User: The target is the toxin Doc from Micrococcales, and the binder is an 83-residue minibinder.

Target sequence: MTFEHLSTSDLLFLFARVEGFRPLVRDLGALESAVERPKTTFGGHSLYPTLSLAAAALMEAINQNHPLVDGNKRLSWIGVAAMYALAGHRNPVVPSDDIVSLTLSVVQHELTLEEIAGELDRLLRKPDGNG

Starting design: SAETAIRLMKFLFEIIKDYLPDEYVEEFEALFREFERRERDDDDDDDDEDEFEEILRRLLDLFDRAMERDDDLYAVLRRVLGF

This is the structural model for those sequences.
Amino acid sequence: MTFEHLSTSDLLFLFARVEGFRPLVRDLGALESAVERPKTTFGGHSLYPTLSLAAAALMEAINQNHPLVDGNKRLSWIGVAAMYALAGHRNPVVPSDDIVSLTLSVVQHELTLEEIAGELDRLLRKPDGNG
Amino acid sequence: SAETAIRLMKFLFEIIKDYLPDEYVEEFEALFREFERRERDDDDDDDDEDEFEEILRRLLDLFDRAMERDDDLYAVLRRVLGF
Repeated sequence: MTFEHLSTSDLLFLFARVEGFRPLVRDLGALESAVERPKTTFGGHSLYPTLSLAAAALMEAINQNHPLVDGNKRLSWIGVAAMYALAGHRNPVVPSDDIVSLTLSVVQHELTLEEIAGELDRLLRKPDGNG
Repeated sequence: SAETAIRLMKFLFEIIKDYLPDEYVEEFEALFREFERRERDDDDDDDDEDEFEEILRRLLDLFDRAMERDDDLYAVLRRVLGF
């Protein structure tokens, strides 16, 4: 299944629409670095070749790089949810407790990248189970 | 791109649409249908960017008007998309 990467402008656009104001960017370079991390290649191959791995890399990078003065955890979730939505996984009715728990685990470095990706799929992927 | 921004507006619309007046829902859906028609048109050589930019402008204006009428819509977005 194909997916799209979000740009820096996509993330800032989304944040502004959700919050009703433009975010205060602490470090634009840190934000651009976080946006580029999911696109990393090694030996000519993507390090994050699936939607879930790329989204996990984005989420981790935003929380590590802390590009906004405030709202970095929310920015990371907004971005991940949007990546899944653009890939066709609609209706992100995810319980708030699950979002908070996952985000805190990411911030506290309690999960591997693969564990983060697995949780994102569990929370956001539309089931292949077609009736 | 304008195309990507329209798809992101659709993502946000789907979150809030159950809380919108019917008139707003109908206007949003008409714009998204117009986008989908133009996106499926195989005429690759046209000025599609200007057309998508106009659709985006109309979506943003509609979204701003909806959000100005009802501050609770921001709370819906934040609850679904934030802590």

How does it sit?

Model: Structures and outcomes here are computed, so every binding effect is a prediction. Binder helix 1 lays L8, M9, F11 and L12 across a largely hydrophobic patch around target F13 and L14, while binder R7 pairs with target E4. Helix 3 meets target R17, helix 4 covers target V18, and the binder's terminal F83 touches target K73 and V100.

User: What does T4I+A5K+F11N+F63Y do?

Model: It ranks better and becomes the template. I4 packs against target E4 and D10, which threonine only grazed. K5 keeps alanine's contact with target F13, adding a hydrogen bond to S9 and a salt bridge to D10. N11 trades hydrophobic packing for a hydrogen bond to target N91, and Y63 hydrogen-bonds to the backbone of target R17. The polar pairings plausibly help, but no replacement is isolated.

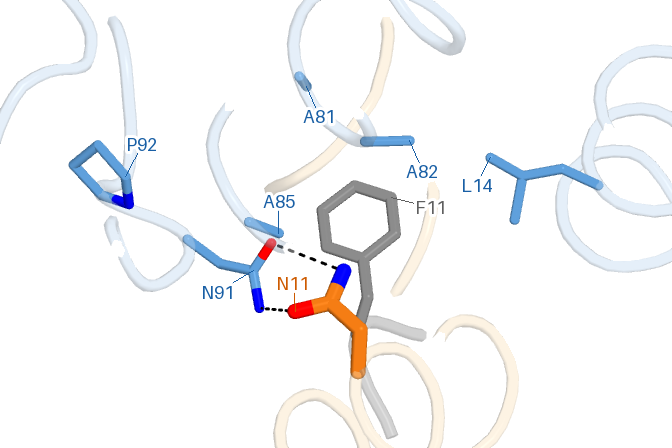
F11N near target L14, A85 and N91, with the old side chain gray, the new one orange and target residues blue. Dashes in these pictures mark polar contacts in a single prediction; only those that persist from model to model count as bonds in the text.

User: And K5R+I15F+L77A?

Model: This variant scores far below the template. R5 still pairs with target D10 but loses the bond to S9. F15 only brushes the target's N91 loop, and A77 gives up leucine's contact with target V18. Lost packing may contribute.

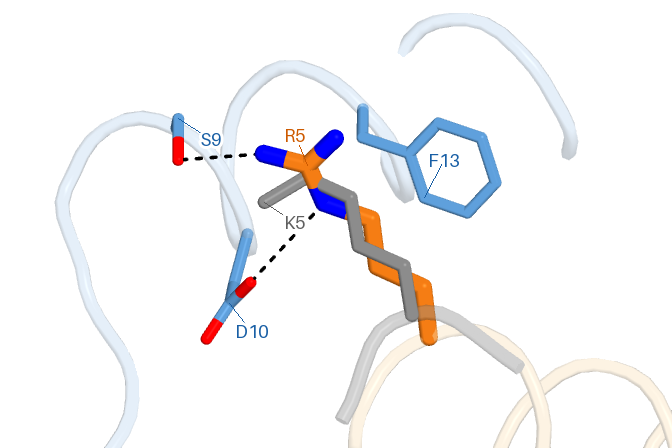
K5R beside target S9, D10 and F13.

User: What about E14N+L56F+L60F+F83M?

Model: It ranks far worse, with no reliable pose to show new contacts. Larger rings in helix 3 might crowd target F13, and methionine may fit poorly where binder F83 nestles among target K73, R74, W77 and V100.

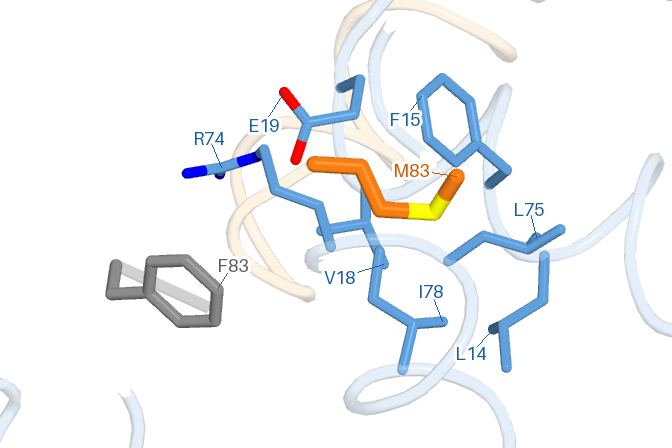
F83M overlaid on the template's pose, with target V18, E19 and R74.

User: How does R7Y+L8V+R78A+F83M fare?

Model: It is predicted to bind far more weakly, and its placement is uncertain. Tyrosine cannot form R7's salt bridge with target E4, and valine has less reach than L8, which touches target F13, L14 and L86.

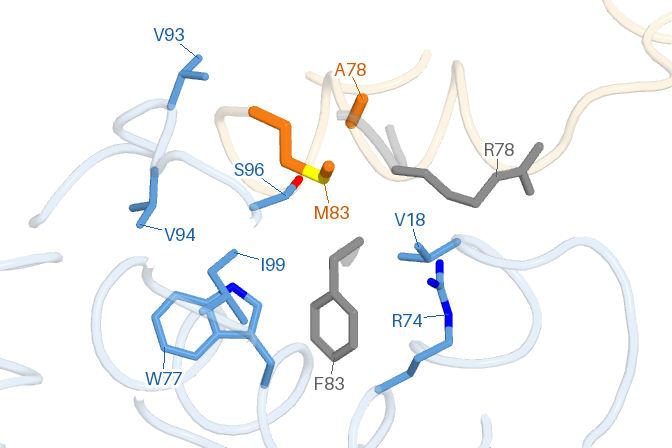
F83M+R78A overlaid on the template's pose, near target R74, W77 and I99.

User: And R7I+L8Y+L12F+F83W?

Model: It scores far below the template, without a dependable pose. The charge facing target E4 disappears, and aromatics replace both leucines resting on target L14, perhaps overfilling that patch.

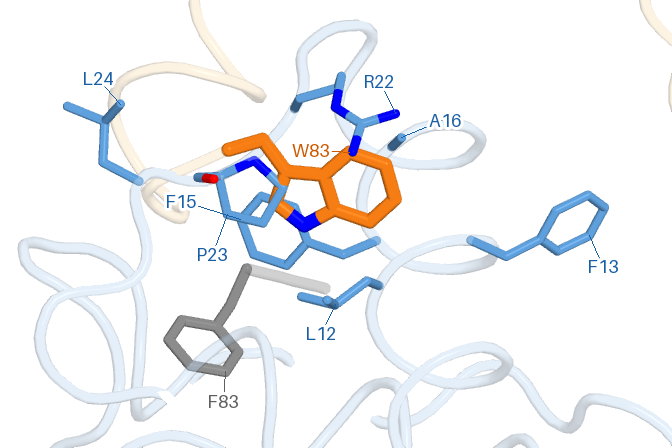
F83W overlaid on the template's pose, with target F13, F15 and R22.

User: What happens with K5H+L12V+L60K+R78W?

Model: These replacements are expected to reduce affinity sharply, and no clear pose emerges. Mostly neutral histidine is a poorer partner for target D10, while K60 could bring a positive charge up against target R17.

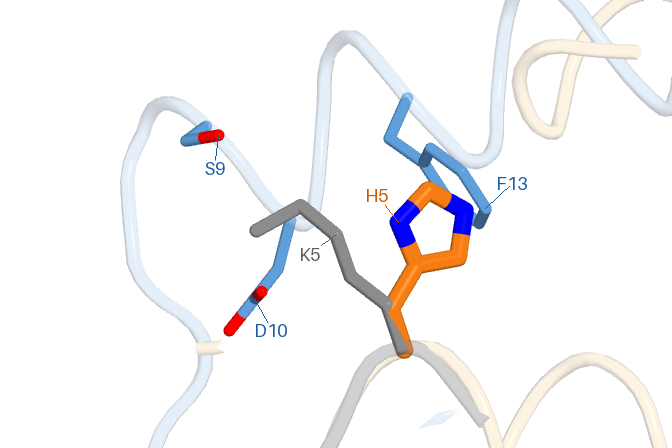
K5H overlaid on the template's pose, beside target S9, D10 and F13.

User: What about L8M+L12I+L56K+L81M?

Model: The variant ranks far worse and cannot be placed reliably. Positions 8 and 12 stay hydrophobic but change shape, which may matter against target L14. K56 also puts a charge where leucine touched target F13.

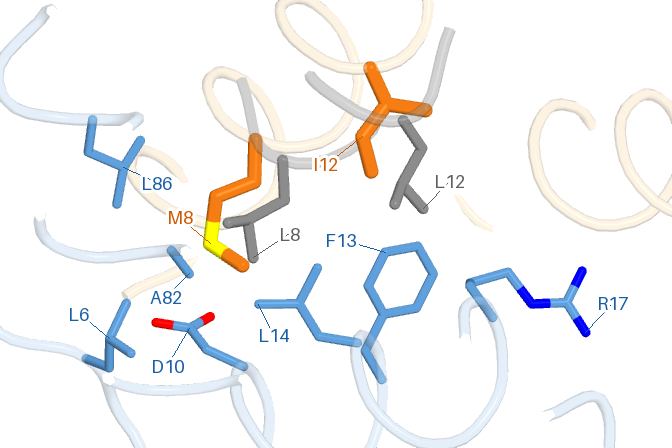
L8M+L12I near target F13, L14, R17 and L86.

User: And L8M+L77M+R78K+G82T?

Model: Predicted binding is far worse, with the pose unresolved. Flexible methionines replace leucines on target L14 and V18, and threonine may restrict the binder's tail. The cause cannot be singled out.

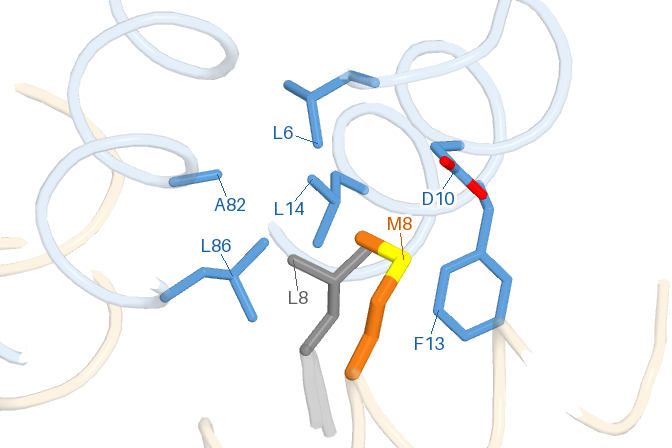
L8M among target F13, L14 and L86.

User: How does L60T+V80E+L81I fare?

Model: It is predicted to bind more tightly and becomes the template. I81 keeps leucine's contact with target V18 and adds a hydrogen bond from its backbone to target W77. T60 withdraws from target F13 and R17, while binder D64 pairs with R17. E80 only skims target P92, and binder N11 shifts from target N91 to R90. A better-seated helix 4 might explain the gain, though the contacts are mixed.

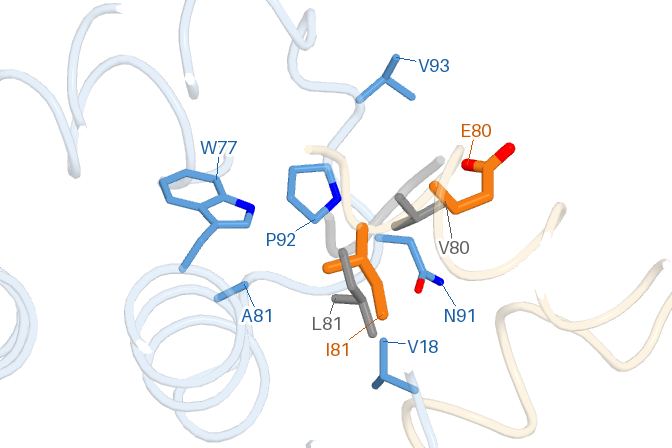
L81I+V80E near target V18, W77, N91 and P92.

User: What does R7Q+L12P+E14H do?

Model: It ranks far worse, and no trustworthy pose results. Proline probably disrupts helix 1 where L12 meets target L14 and R17, and glutamine lacks the charge for target E4.

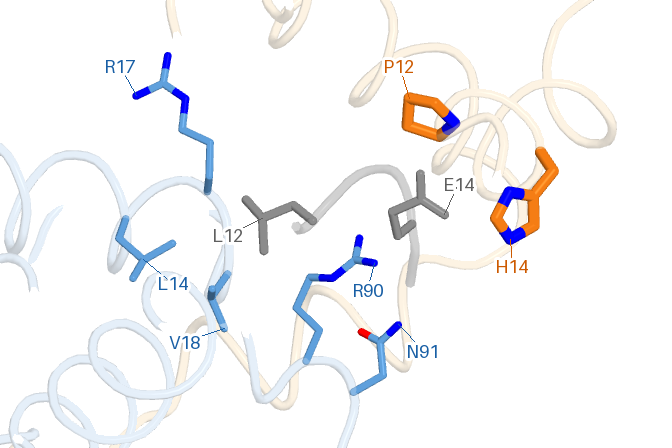
L12P+E14H overlaid on the template's pose, near target L14, R17 and R90.

User: And S1W+I4Y+N11E+Y63D?

Model: This one scores far below the template, with its position undetermined. Bulky rings may crowd target E4 and D10, and aspartate removes the tyrosine ring lying against target R17.

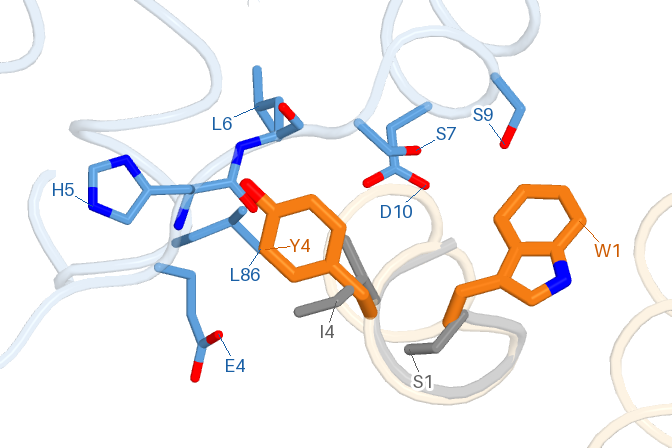
I4Y+S1W overlaid on the template's pose, near target E4, L6 and D10.

User: What about D41N+T60A+R78K?

Model: It ranks about level, so the template stays. K78 gains a salt bridge with target E19 but, like arginine, sits near the positive target R74. Position 41 remains off the interface, and A60, like threonine, hardly reaches target R17.

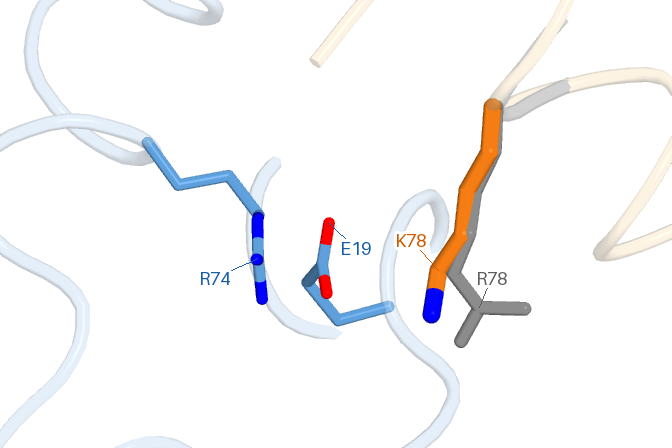
R78K between target E19 and R74.

User: How does I4M+L77E+R78W+E80P fare?

Model: It is predicted to bind far worse. M4 adds contact with target L86 and W78 reaches target V18, but E77 and P80 make no lasting contact. Proline and a charge replacing leucine may unsettle helix 4.

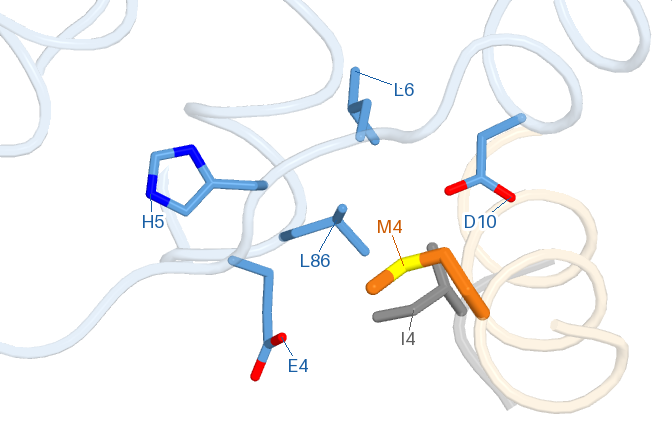
I4M near target E4, D10 and L86.

User: And M9I+K17E+G82S?

Model: Predicted affinity is essentially unchanged, and the template stays. I9 covers target F13 as methionine did, and binder position 17 remains clear of the target. S82 swaps glycine's backbone bond to target R74 for a hydrogen bond to E19, possibly an even trade.

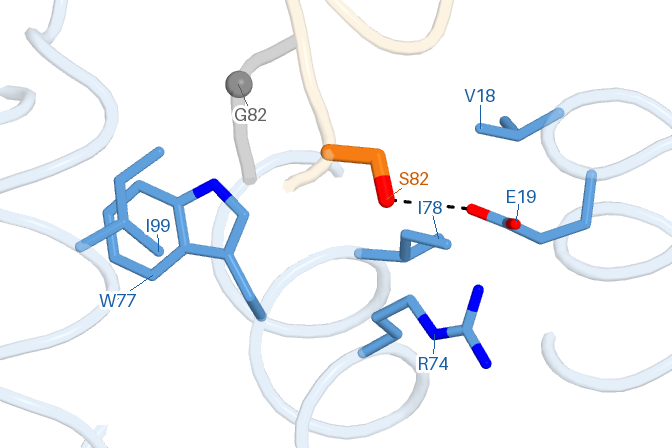
G82S near target E19, R74 and W77.

User: What happens with Y74N+I81W+F83Y?

Model: The variant ranks worse. N74 replaces tyrosine's packing over target V18, E19 and G20 with hydrogen bonds to the target backbone. W81 spreads onto target L14 and A85, but its backbone bond to W77 disappears, as does position 83's to target R74. Broader contact may not repay those losses.

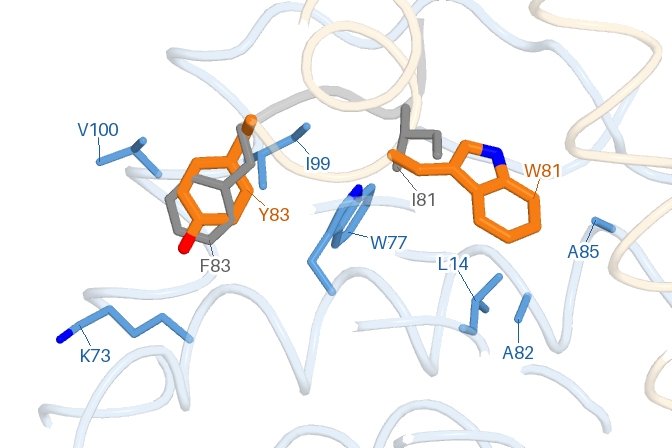
F83Y+I81W near target L14, W77, A85 and V100.

User: What about N11R+I15L+F83Y?

Model: It scores about the same, leaving the template in place. R11 moves from target R90 to A85 and the backbone of H89, while L15 loses a marginal contact. Y83 keeps phenylalanine's packing and adds target T103. Tyrosine thus seems tolerated, pointing to Y74N or I81W for the previous drop.

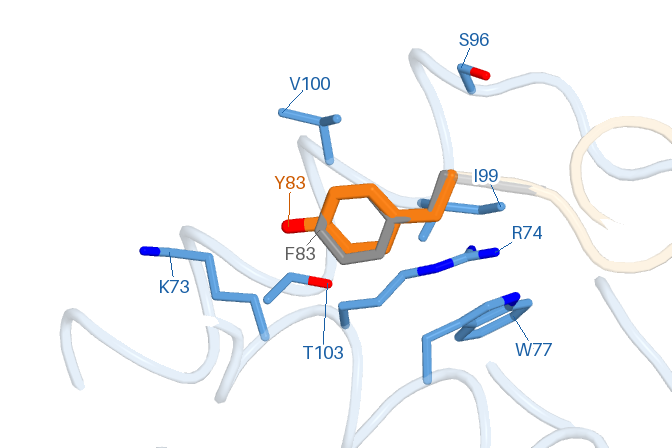
F83Y among target K73, W77, V100 and T103.

User: And R57E+Y63H+R78K?

Model: The ranking barely moves, so none is carried forward. H63 reproduces tyrosine's packing and hydrogen bond at target R17, suggesting either polar ring serves. Position 57 stays off the interface, and K78 only grazes target E19 and R74.

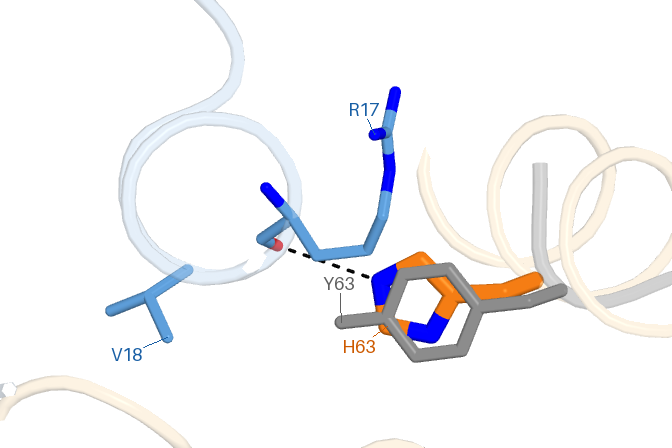
Y63H beside target R17 and V18.

User: How does N11L+E14H+L56Y+Y63D fare?

Model: It is expected to reduce affinity greatly. D63 forms a salt bridge with target R17 but loses the bond to its backbone. L11 moves onto target A85 and L86, H14 makes no lasting contact, and Y56 leaves target F13. Binder K5 and L12 lose packing on target F13 and L14, respectively, suggesting helix 1 sits less snugly.

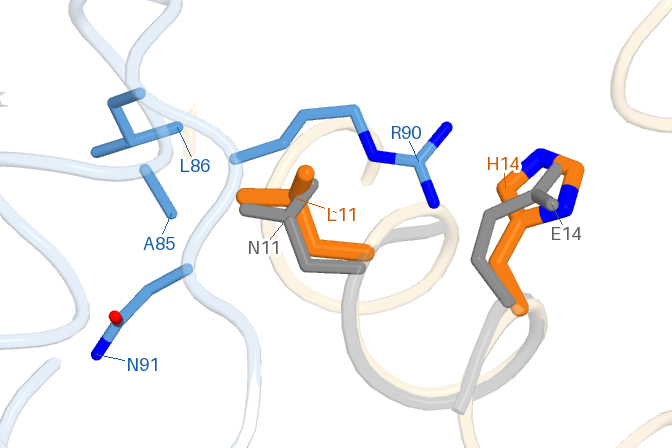
N11L+E14H near target A85, L86, R90 and N91.

User: Which design ranks best overall?

Model: The one carrying T4I+A5K+F11N+F63Y and L60T+V80E+L81I. It ranks far better than the start, with a confidently modeled interface.

Final sequence: SAEIKIRLMKNLFEIIKDYLPDEYVEEFEALFREFERRERDDDDDDDDEDEFEEILRRLTDLYDRAMERDDDLYAVLRREIGF

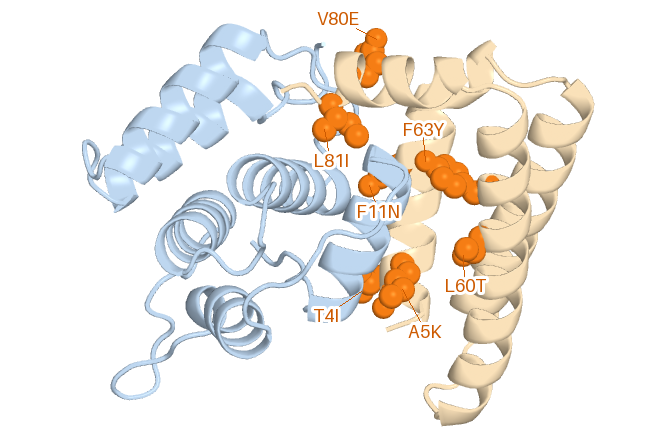
The final complex, with the target pale blue, the binder pale orange and side chains that differ from the start as orange spheres.

User: What does this target want from a binder?

Model: Since replacements come in groups, preferences at single positions are inferences. In helix 1, the predictions favor I4 against target E4 and D10, positive K5 and R7 pairing with those acids, and leucines at 8 and 12 on target L14. Every variant changing either leucine ranks far worse.

In helix 3, they favor L56 on target F13, a small residue at 60, and a hydrogen-bonding ring at 63 alongside acidic D64 for target R17. At the binder's C-terminal end, they favor Y74 and I81 over target V18, leucine kept at 77, and phenylalanine or tyrosine at 83 against target W77, I99 and V100.

They disfavor proline within these helices, aspartate at 63, and extra bulk or charge at 56 and 60. Added contacts alone do not reliably improve predicted binding.